A tryptophan on a loop of the target, a DUF2480 family protein from Flavobacteriales, offers its broad indole ring to a helical minibinder of 67 residues. Around it lie aliphatic side chains and a few charges. However plausible they look, all structures and binding effects here are computed rather than measured.

Target sequence: MEEIVNRVQNSGLLAVDLADYLPAAAEMSEFDFAPRLWNGLILKEKEFRDFLSAHDWSVYIDKHVYLHCTVDAILPSWAFMIVSSKLIGIAKTITVGSLQDAKQMAMTHAIQALDPEDFKDGKLIIKGCSELPNPEAVMSLFLQRVQPVCSSIMYGEPCSTVPIFKRPKLKTV

Starting binder: VDLSREHFSPDEKEAESRKLFDELVAQGLMPPYSEAAVREVRSFSDEEFRLLIELPRRMLREAAAAQ

The predicted pose of the binder on its target:
């Protein structure tokens, strides 16, 4: 968390690059239902439960895991629930969807876990984040987390900023 | 076959599966299947059978709509 905050020493400015909340590729892992399908078509419940009971779940420790099916099949809703249940307390985050969906979940998780005190009374400049899966959602989430403790927030680069928020002055101490 | 029914016989499961799979193969939507695979459907639970035929029915509806 502290490595995400980049202080601009002379001005008290905190430069924030939201791309620093992106998970590394090594932190991502998949659970694909496709190899579990009978003839690539359906899950057979007993065979699937037997697979899950023998599966090595430790490979998902501290991973952002996404659950998907790489073939066109109709999966019962309980299959997603059972796999999610096995991953609770093991995986860092669990997403039903694509890799892109899991990256968004991972960024949400990281931003919600940050310590707002690291930004207390800070003057923030939030940099562009075009490489993010849903940059406006990440920006909104970050503001919700840190704006209550900041003195000001700007968007852009130090010499070319758009003001977003400034703390109102109190009439008395 | 009426999927709202609670139970299906092994004969019904095999026959409906074969009917739908044959049509998918004929339209080039599915590769040829083995007789062993279709006979295995006889041992499926009713819920497994419903899931099995739901996909072929969807594929055939989508193929018809694309014309």
């Amino acid at each position: 968390m502290e490595e995400i905050v980049n202080r601009v020493q002379n001005s008290g400015l905190l430069a924030v690059d939201l791309a620093d909340y992106l998970p590394a590729a090594a932190e991502m892992s998949e659970f694909d239902f496709a190899p579990r399908l009978w003839n690539g078509l359906i899950l057979k419940e007993k065979e699937f439960r037997d697979f899950l009971s023998a599966h090595d779940w430790s490979v998902y420790i501290d991973k952002h895991v996404y659950l998907h099916c790489t073939v066109d099949a109709i999966l019962p809703s309980w299959a997603f629930m059972i796999v999610s249940s096995k991953l609770i307390g093991i995986a860092k985050t669990i997403t039903v969807g694509s890799l892109q969906d899991a990256k968004q979940m991972a960024m949400t998780h990281a931003i919600q876990a940050l310590d707002p005190e690291d930004f207390k009374d800070g003057k923030l400049i939030i940099k562009g984040c075009s490489e993010l899966p849903n940059p406006e959602a990440v920006m909104s989430l970050f503001l919700q987390r840190v704006q209550p403790v900041c003195s000001s927030i700007m968007y852009g680069e130090p010499c070319s900023t758009v003001p977003i928020f400034k703390r109102p002055k109190l009439k008395t101490v | 076959v009426d999927l709202s029914r609670e139970h299906f016989s092994p004969d019904e499961k095999e026959a409906e599966s074969r009917k739908l799979f044959d049509e998918l193969v004929a339209q080039g939507l599915m590769p040829p299947y083995s007789e062993a695979a279709v006979r295995e459907v006889r041992s499926f639970s009713d819920e497994e059978f419903r899931l099995l035929i739901e996909l072929p029915r969807r594929m055939l509806r989508e193929a018809a709509a694309a014309q």

Each step makes its mutations in the current lead, the best binder so far, and is compared with it. The starting binder is the first lead.

Problem: Characterise the effect of V41P/R58N on binding to the target.

Solution: Binding is predicted to suffer. In the current lead, Val41 in helix 2 rests against the target's Trp38, and Arg58 in helix 3 forms a salt bridge with the target's Asp72. Proline can distort a helix and asparagine has no charge, so either could be responsible. The variant cannot be placed reliably and is set aside.

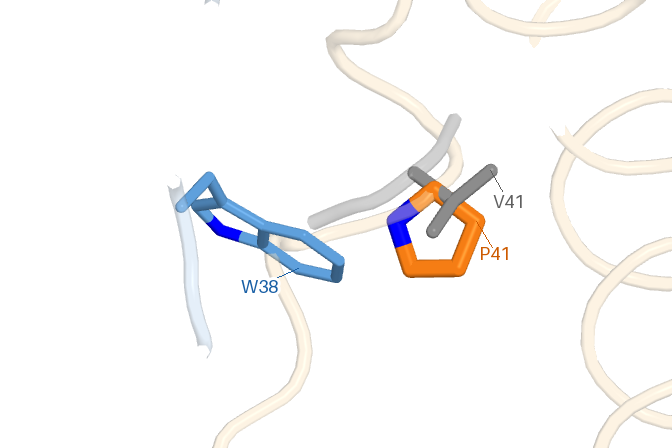
V41P beside the target's Trp38, overlaid on the lead's pose, with the old side chain gray, the new one orange and target residues blue. Throughout, dashed lines are the polar contacts of just the one model drawn; a bond that most other predictions lack is treated as absent in the text.

Problem: Is A37E tolerated without loss of affinity?

Solution: Yes, predicted affinity is about unchanged. Ala37 in helix 2 touches the target's Trp38, whereas glutamate lies against the target's Asn39 and hydrogen-bonds to it. The exchange seems roughly even, and the lead stays.

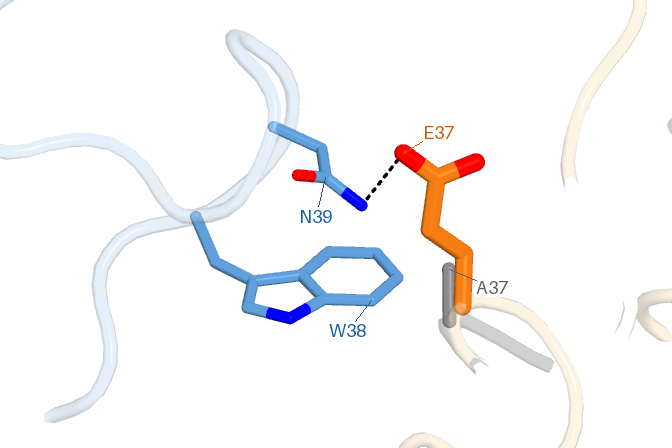
A37E with the target's Trp38 and Asn39.

Problem: Is L51K/L52K likely to strengthen binding?

Solution: No, it is predicted to weaken it. In helix 3, Leu51 covers the target's Pro76, and Leu52 nestles against its Trp38, Leu41 and Ile42. No convincing complex emerges with the lysines, probably because burying charge against this nonpolar surface is costly. Their separate effects are unknown, and neither is kept.

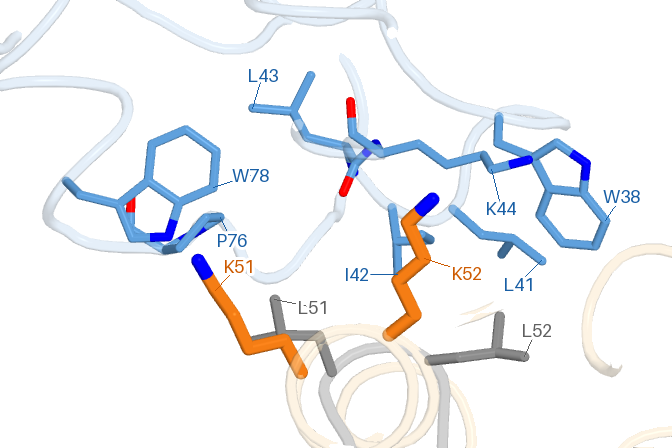
L51K/L52K overlaid on the lead's pose, near the target's Trp38, Leu41, Ile42 and Pro76.

Problem: Can the E48K variant out-bind the current lead?

Solution: No, it falls short in the prediction. Glu48 in helix 3 lies along the target's Ile42 and Lys44 and hydrogen-bonds to the backbone of its Glu45. Lysine cannot accept that bond and would bring positive charge near Lys44, which may explain why its binding mode is uncertain. Glu48 stays.

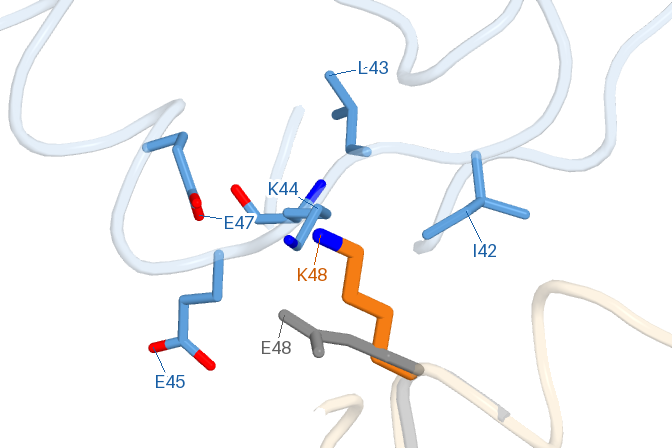
E48K overlaid on the lead's pose, near the target's Ile42, Lys44 and Glu45.

Problem: Imagine a binder that differs from the current lead only by E40A. How would its affinity compare?

Solution: Predicted affinity is lower. Glu40 in helix 2 leans on the target's Trp38, hydrogen-bonds to it, and pairs with the target's Lys44. Alanine can make neither polar interaction, a likely reason the variant finds no dependable fit. It is dropped.

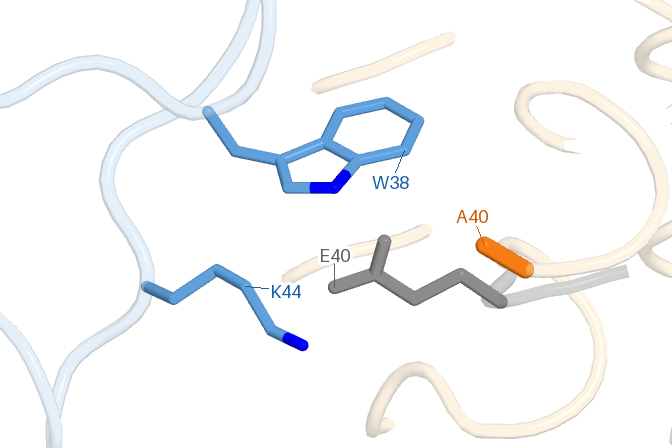
E40A with the target's Trp38 and Lys44.

Problem: What effect does E48R have on binding?

Solution: Modelled binding suffers. Arginine is rich in hydrogen-bond donors, but the target's backbone at Glu45 presumably needs an acceptor such as Glu48, and the target's Lys44 would repel a positive charge. The placement is again uncertain, and the lead stands.

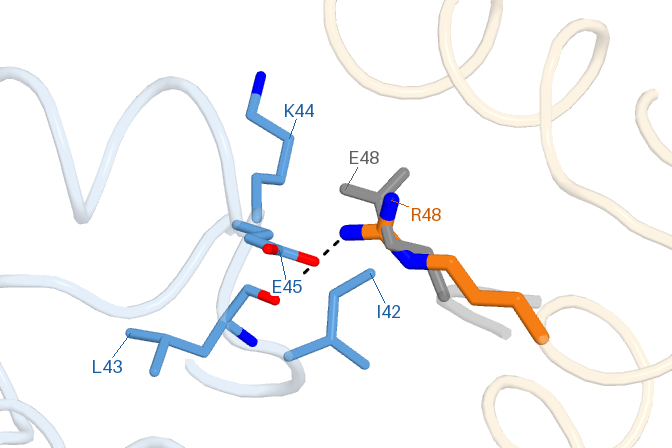
E48R with the target's Ile42, Lys44 and Glu45.

Problem: Is E40H/R58A tolerated without loss of affinity?

Solution: No, the prediction is a loss of affinity. Histidine lacks the negative charge that Glu40 presents to the target's Trp38 and Lys44, and alanine cannot replace the bridge from Arg58 to the target's Asp72. With no trustworthy complex, the causes cannot be separated. Both mutations are discarded.

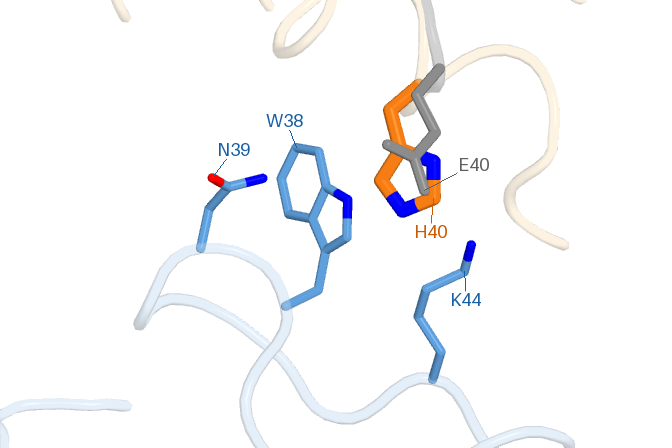
E40H overlaid on the lead's pose, near the target's Trp38, Asn39 and Lys44.

Problem: Is F21A/A37E/E48K likely to strengthen binding?

Solution: No, weaker binding is expected. Alanine removes the helix 1 ring, Phe21, that meets the target's Leu41, and the variant has no reliable placement. A37E alone is neutral and E48K alone is unfavourable, so the lysine could suffice to explain this, leaving the value of Phe21 open. The lead is unchanged.

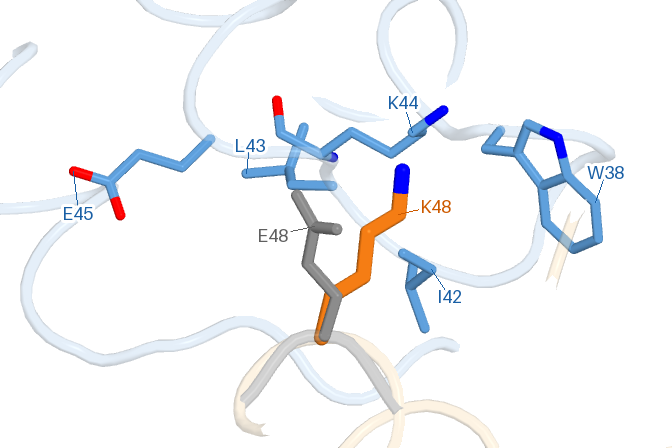
E48K overlaid on the lead's pose, near the target's Ile42, Lys44 and Glu45.

Problem: Can the E40V variant out-bind the current lead?

Solution: No, it is predicted to fall short. Valine offers the target's Trp38 a nonpolar surface, but lacks the hydrogen bonding and charge of Glu40, and its branched shape suits helices less well. Its position on the target is unresolved, and Glu40 remains.

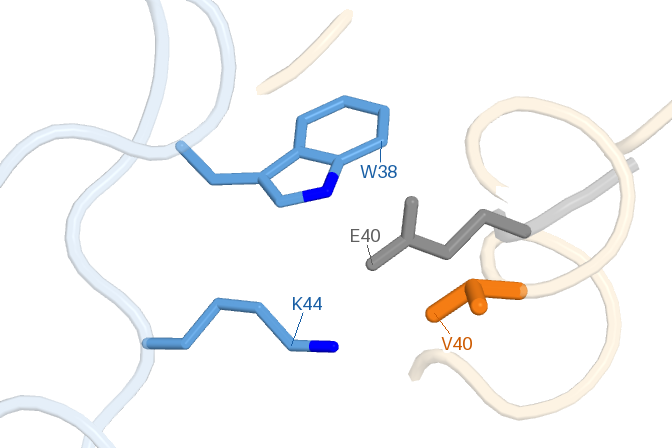
E40V with the target's Trp38 and Lys44.

Problem: Suppose the only change to the current lead is E40L. How would affinity compare?

Solution: Computed affinity is lower, again without a well-defined complex. Leucine favours helices and is close to glutamate in size, yet it too is rejected. This suggests that the carboxylate, more than bulk, is what suits the spot beside the target's Trp38 and Lys44.

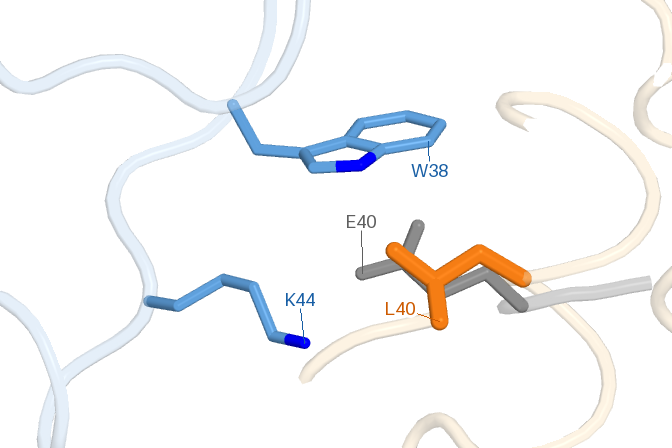
E40L with the target's Trp38 and Lys44.

Problem: Characterise the effect of E48Q on binding.

Solution: Predicted binding suffers. Glutamine has the shape of Glu48 and could in principle still hydrogen-bond to the target's backbone at Glu45, yet no credible fit is found. The negative charge probably matters, both as a stronger acceptor and as a neighbour for the target's Lys44. The lead holds.

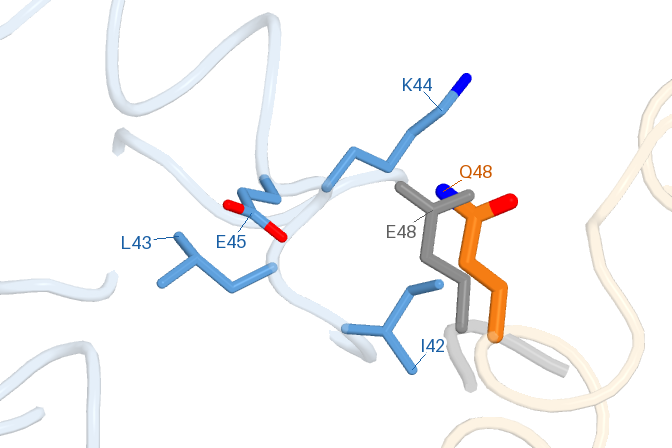
E48Q with the target's Ile42, Lys44 and Glu45.

Problem: Is A37L/E48D tolerated without loss of affinity?

Solution: Yes, modelled affinity is roughly unchanged. Leu37 keeps alanine's contact with the target's Trp38 and also reaches Asn39. Asp48 preserves the backbone bond to the target's Glu45 and the contact with Lys44, but approaches the like-charged target Glu47 and leaves Ile42, which the binder's Leu51 now touches. This fits a preference for an acid at position 48, though Leu37 could mask a cost. The lead is retained.

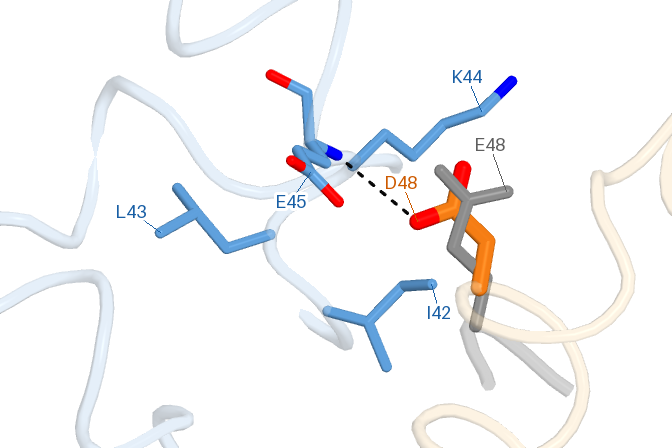
E48D with the target's Ile42, Lys44 and Glu45.

Problem: Is D11E/M59R likely to strengthen binding?

Solution: Yes, a large gain is predicted. Met59 in helix 3 has no lasting contact with the target, while arginine forms a salt bridge with the target's Asp72 and hydrogen-bonds to its backbone. Position 11 in helix 1 makes no stable contact before or after. Arg59 is thus the likelier cause, though it is not tested alone. This variant becomes the current lead.

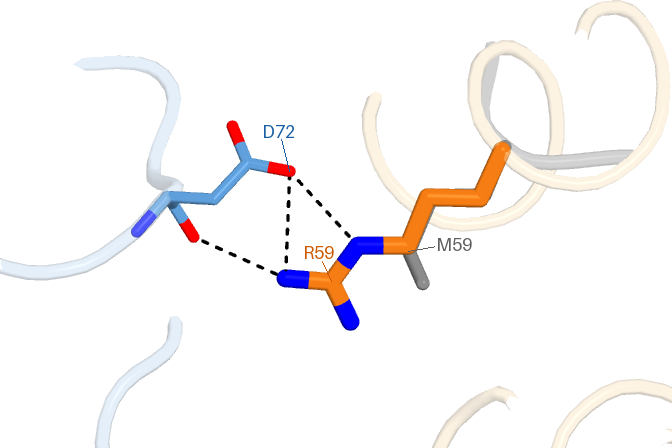
M59R with the target's Asp72.

Problem: Can the Y33L/A36S/A37E variant out-bind the current lead?

Solution: Yes, the prediction says it can. In a binder loop, Leu33 settles against the target's Trp38 and Asn39, where tyrosine had no persistent contact. Position 36 in helix 2 stays out of the interface, and Glu37 only grazes Trp38 and Asn39. The binder's Leu55 gains the target's Ala73, while its Glu40 loses the bridge to Lys44 but also moves away from the like-charged target Glu47. The new packing may explain the gain, though no single mutation can be credited. All three carry forward.

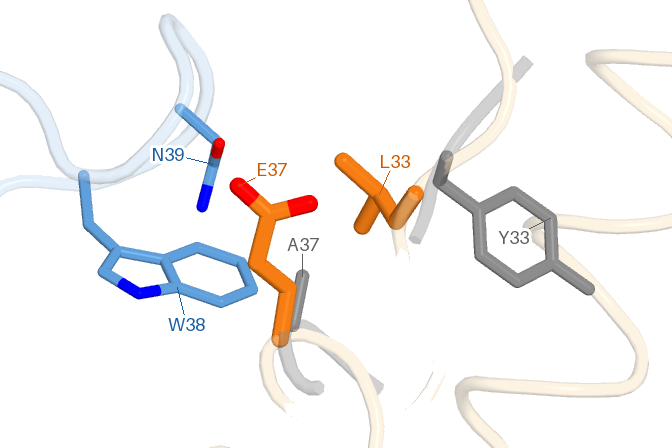
Y33L/A37E with the target's Trp38 and Asn39.

Problem: Imagine a version of the current lead that differs only by P56L. How would its affinity compare?

Solution: Predicted affinity is higher. Pro56 in helix 3 makes no regular target contact, and leucine merely brushes the target's Leu41. Elsewhere, the binder's Arg58 gains the target's Ile74, its Leu33 and Leu52 leave Trp38, and its Glu47 and Glu62 approach the target's acidic Glu45 and Asp72. These mixed shifts do not explain the gain; removing proline may simply steady the helix. The variant takes the lead.

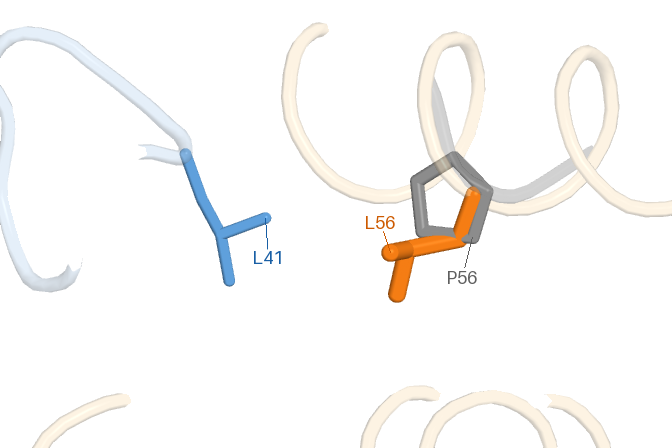
P56L with the target's Leu41.

Problem: How does F44H/L55H affect binding?

Solution: Predicted binding suffers greatly. The binder's loop residue Phe44 spans the target's Trp38, Ile42 and Lys44, and histidine loses Ile42. In helix 3, His55 keeps leucine's contacts with the target's Leu41, Asp72, Ala73 and Ile74 and adds a hydrogen bond to the Asp72 backbone, but the binder's Arg59 loses its salt bridge. Polar rings probably suit these largely nonpolar sites poorly, though either mutation could dominate. Neither is adopted.

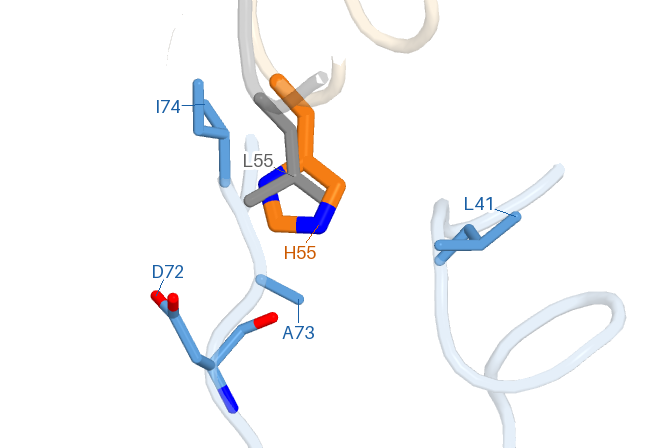
L55H with the target's Leu41, Asp72, Ala73 and Ile74.

Problem: Is E47Q/E48L/R58L tolerated without loss of affinity?

Solution: No, a large loss is predicted. In helix 3, Gln47 escapes the like charge of the target's Glu45 but gives up a hydrogen bond to its Trp78. Leu48 holds only the target's Ile42, losing Lys44 and the backbone bond, and Leu58 leaves Asp72 and Ile74. The binder's Glu40 regains its bridge to Lys44 and Arg59 bonds to the target's Gly40 backbone, apparently without making up for the lost polar contacts. The blame cannot be divided, and the lead stays.

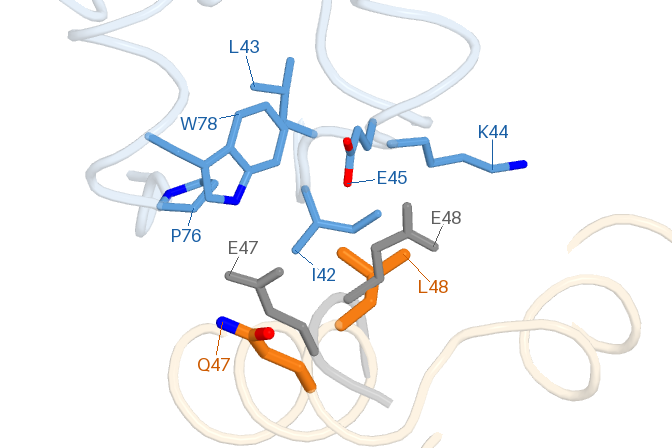
E47Q/E48L with the target's Ile42, Lys44, Glu45 and Trp78.

Problem: Is R58F likely to strengthen binding?

Solution: No, modelled binding weakens. Arg58 both pairs with the target's Asp72 and lies against its Ile74, whereas phenylalanine only skims Asp72. The binder's Phe21 also loses the target's Leu41, and its Leu55 loses Asp72. A long, positively charged side chain appears to suit this spot, so Arg58 is kept.

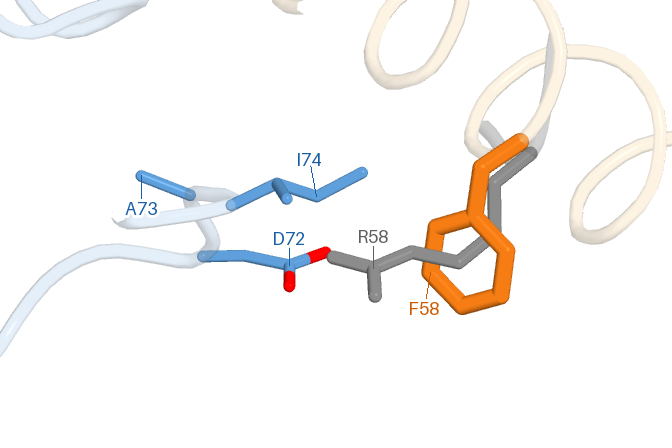
R58F with the target's Asp72, Ala73 and Ile74.

The best design overall carries D11E/Y33L/A36S/A37E/P56L/M59R. It is predicted to bind far better than the starting binder, through a confidently modelled interface.

Final binder: VDLSREHFSPEEKEAESRKLFDELVAQGLMPPLSESEVREVRSFSDEEFRLLIELLRRRLREAAAAQ

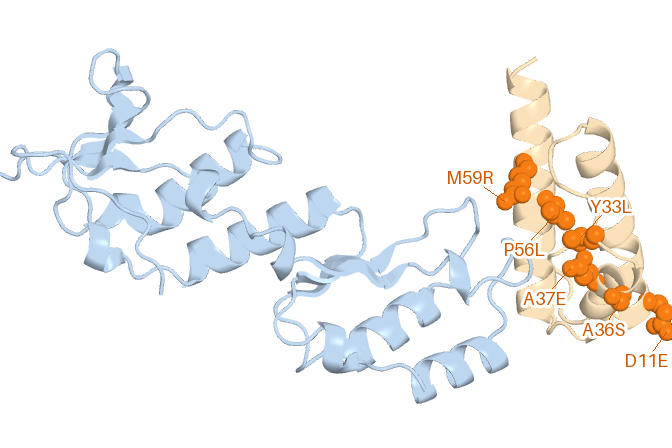
The final complex, with the target pale blue, the binder pale orange and side chains that differ from the start as orange spheres.

For this target, the predictions favour a nonpolar centre bordered by well-placed charges. The binder's Phe21, Val41, Phe44 and Leu52 cover the target's Trp38, Leu41 and Ile42, while its Leu51 and Leu55 extend the patch to Ile74 and Pro76. Much of the evidence for these positions comes from combined mutations.

On one side, the predictions favour acids: Glu40, hydrogen-bonded to the target's Trp38, and glutamate or perhaps aspartate at position 48, bonded to the backbone of the target's Glu45. On the other, they favour arginines at 58 and probably 59, facing the target's Asp72. Leucine is preferred to proline at 56 and may help at 33, while position 37 is permissive. They argue against nonpolar residues at 40, neutral or positive ones at 48, phenylalanine at 58, and lysine or histidine pairs in the nonpolar centre.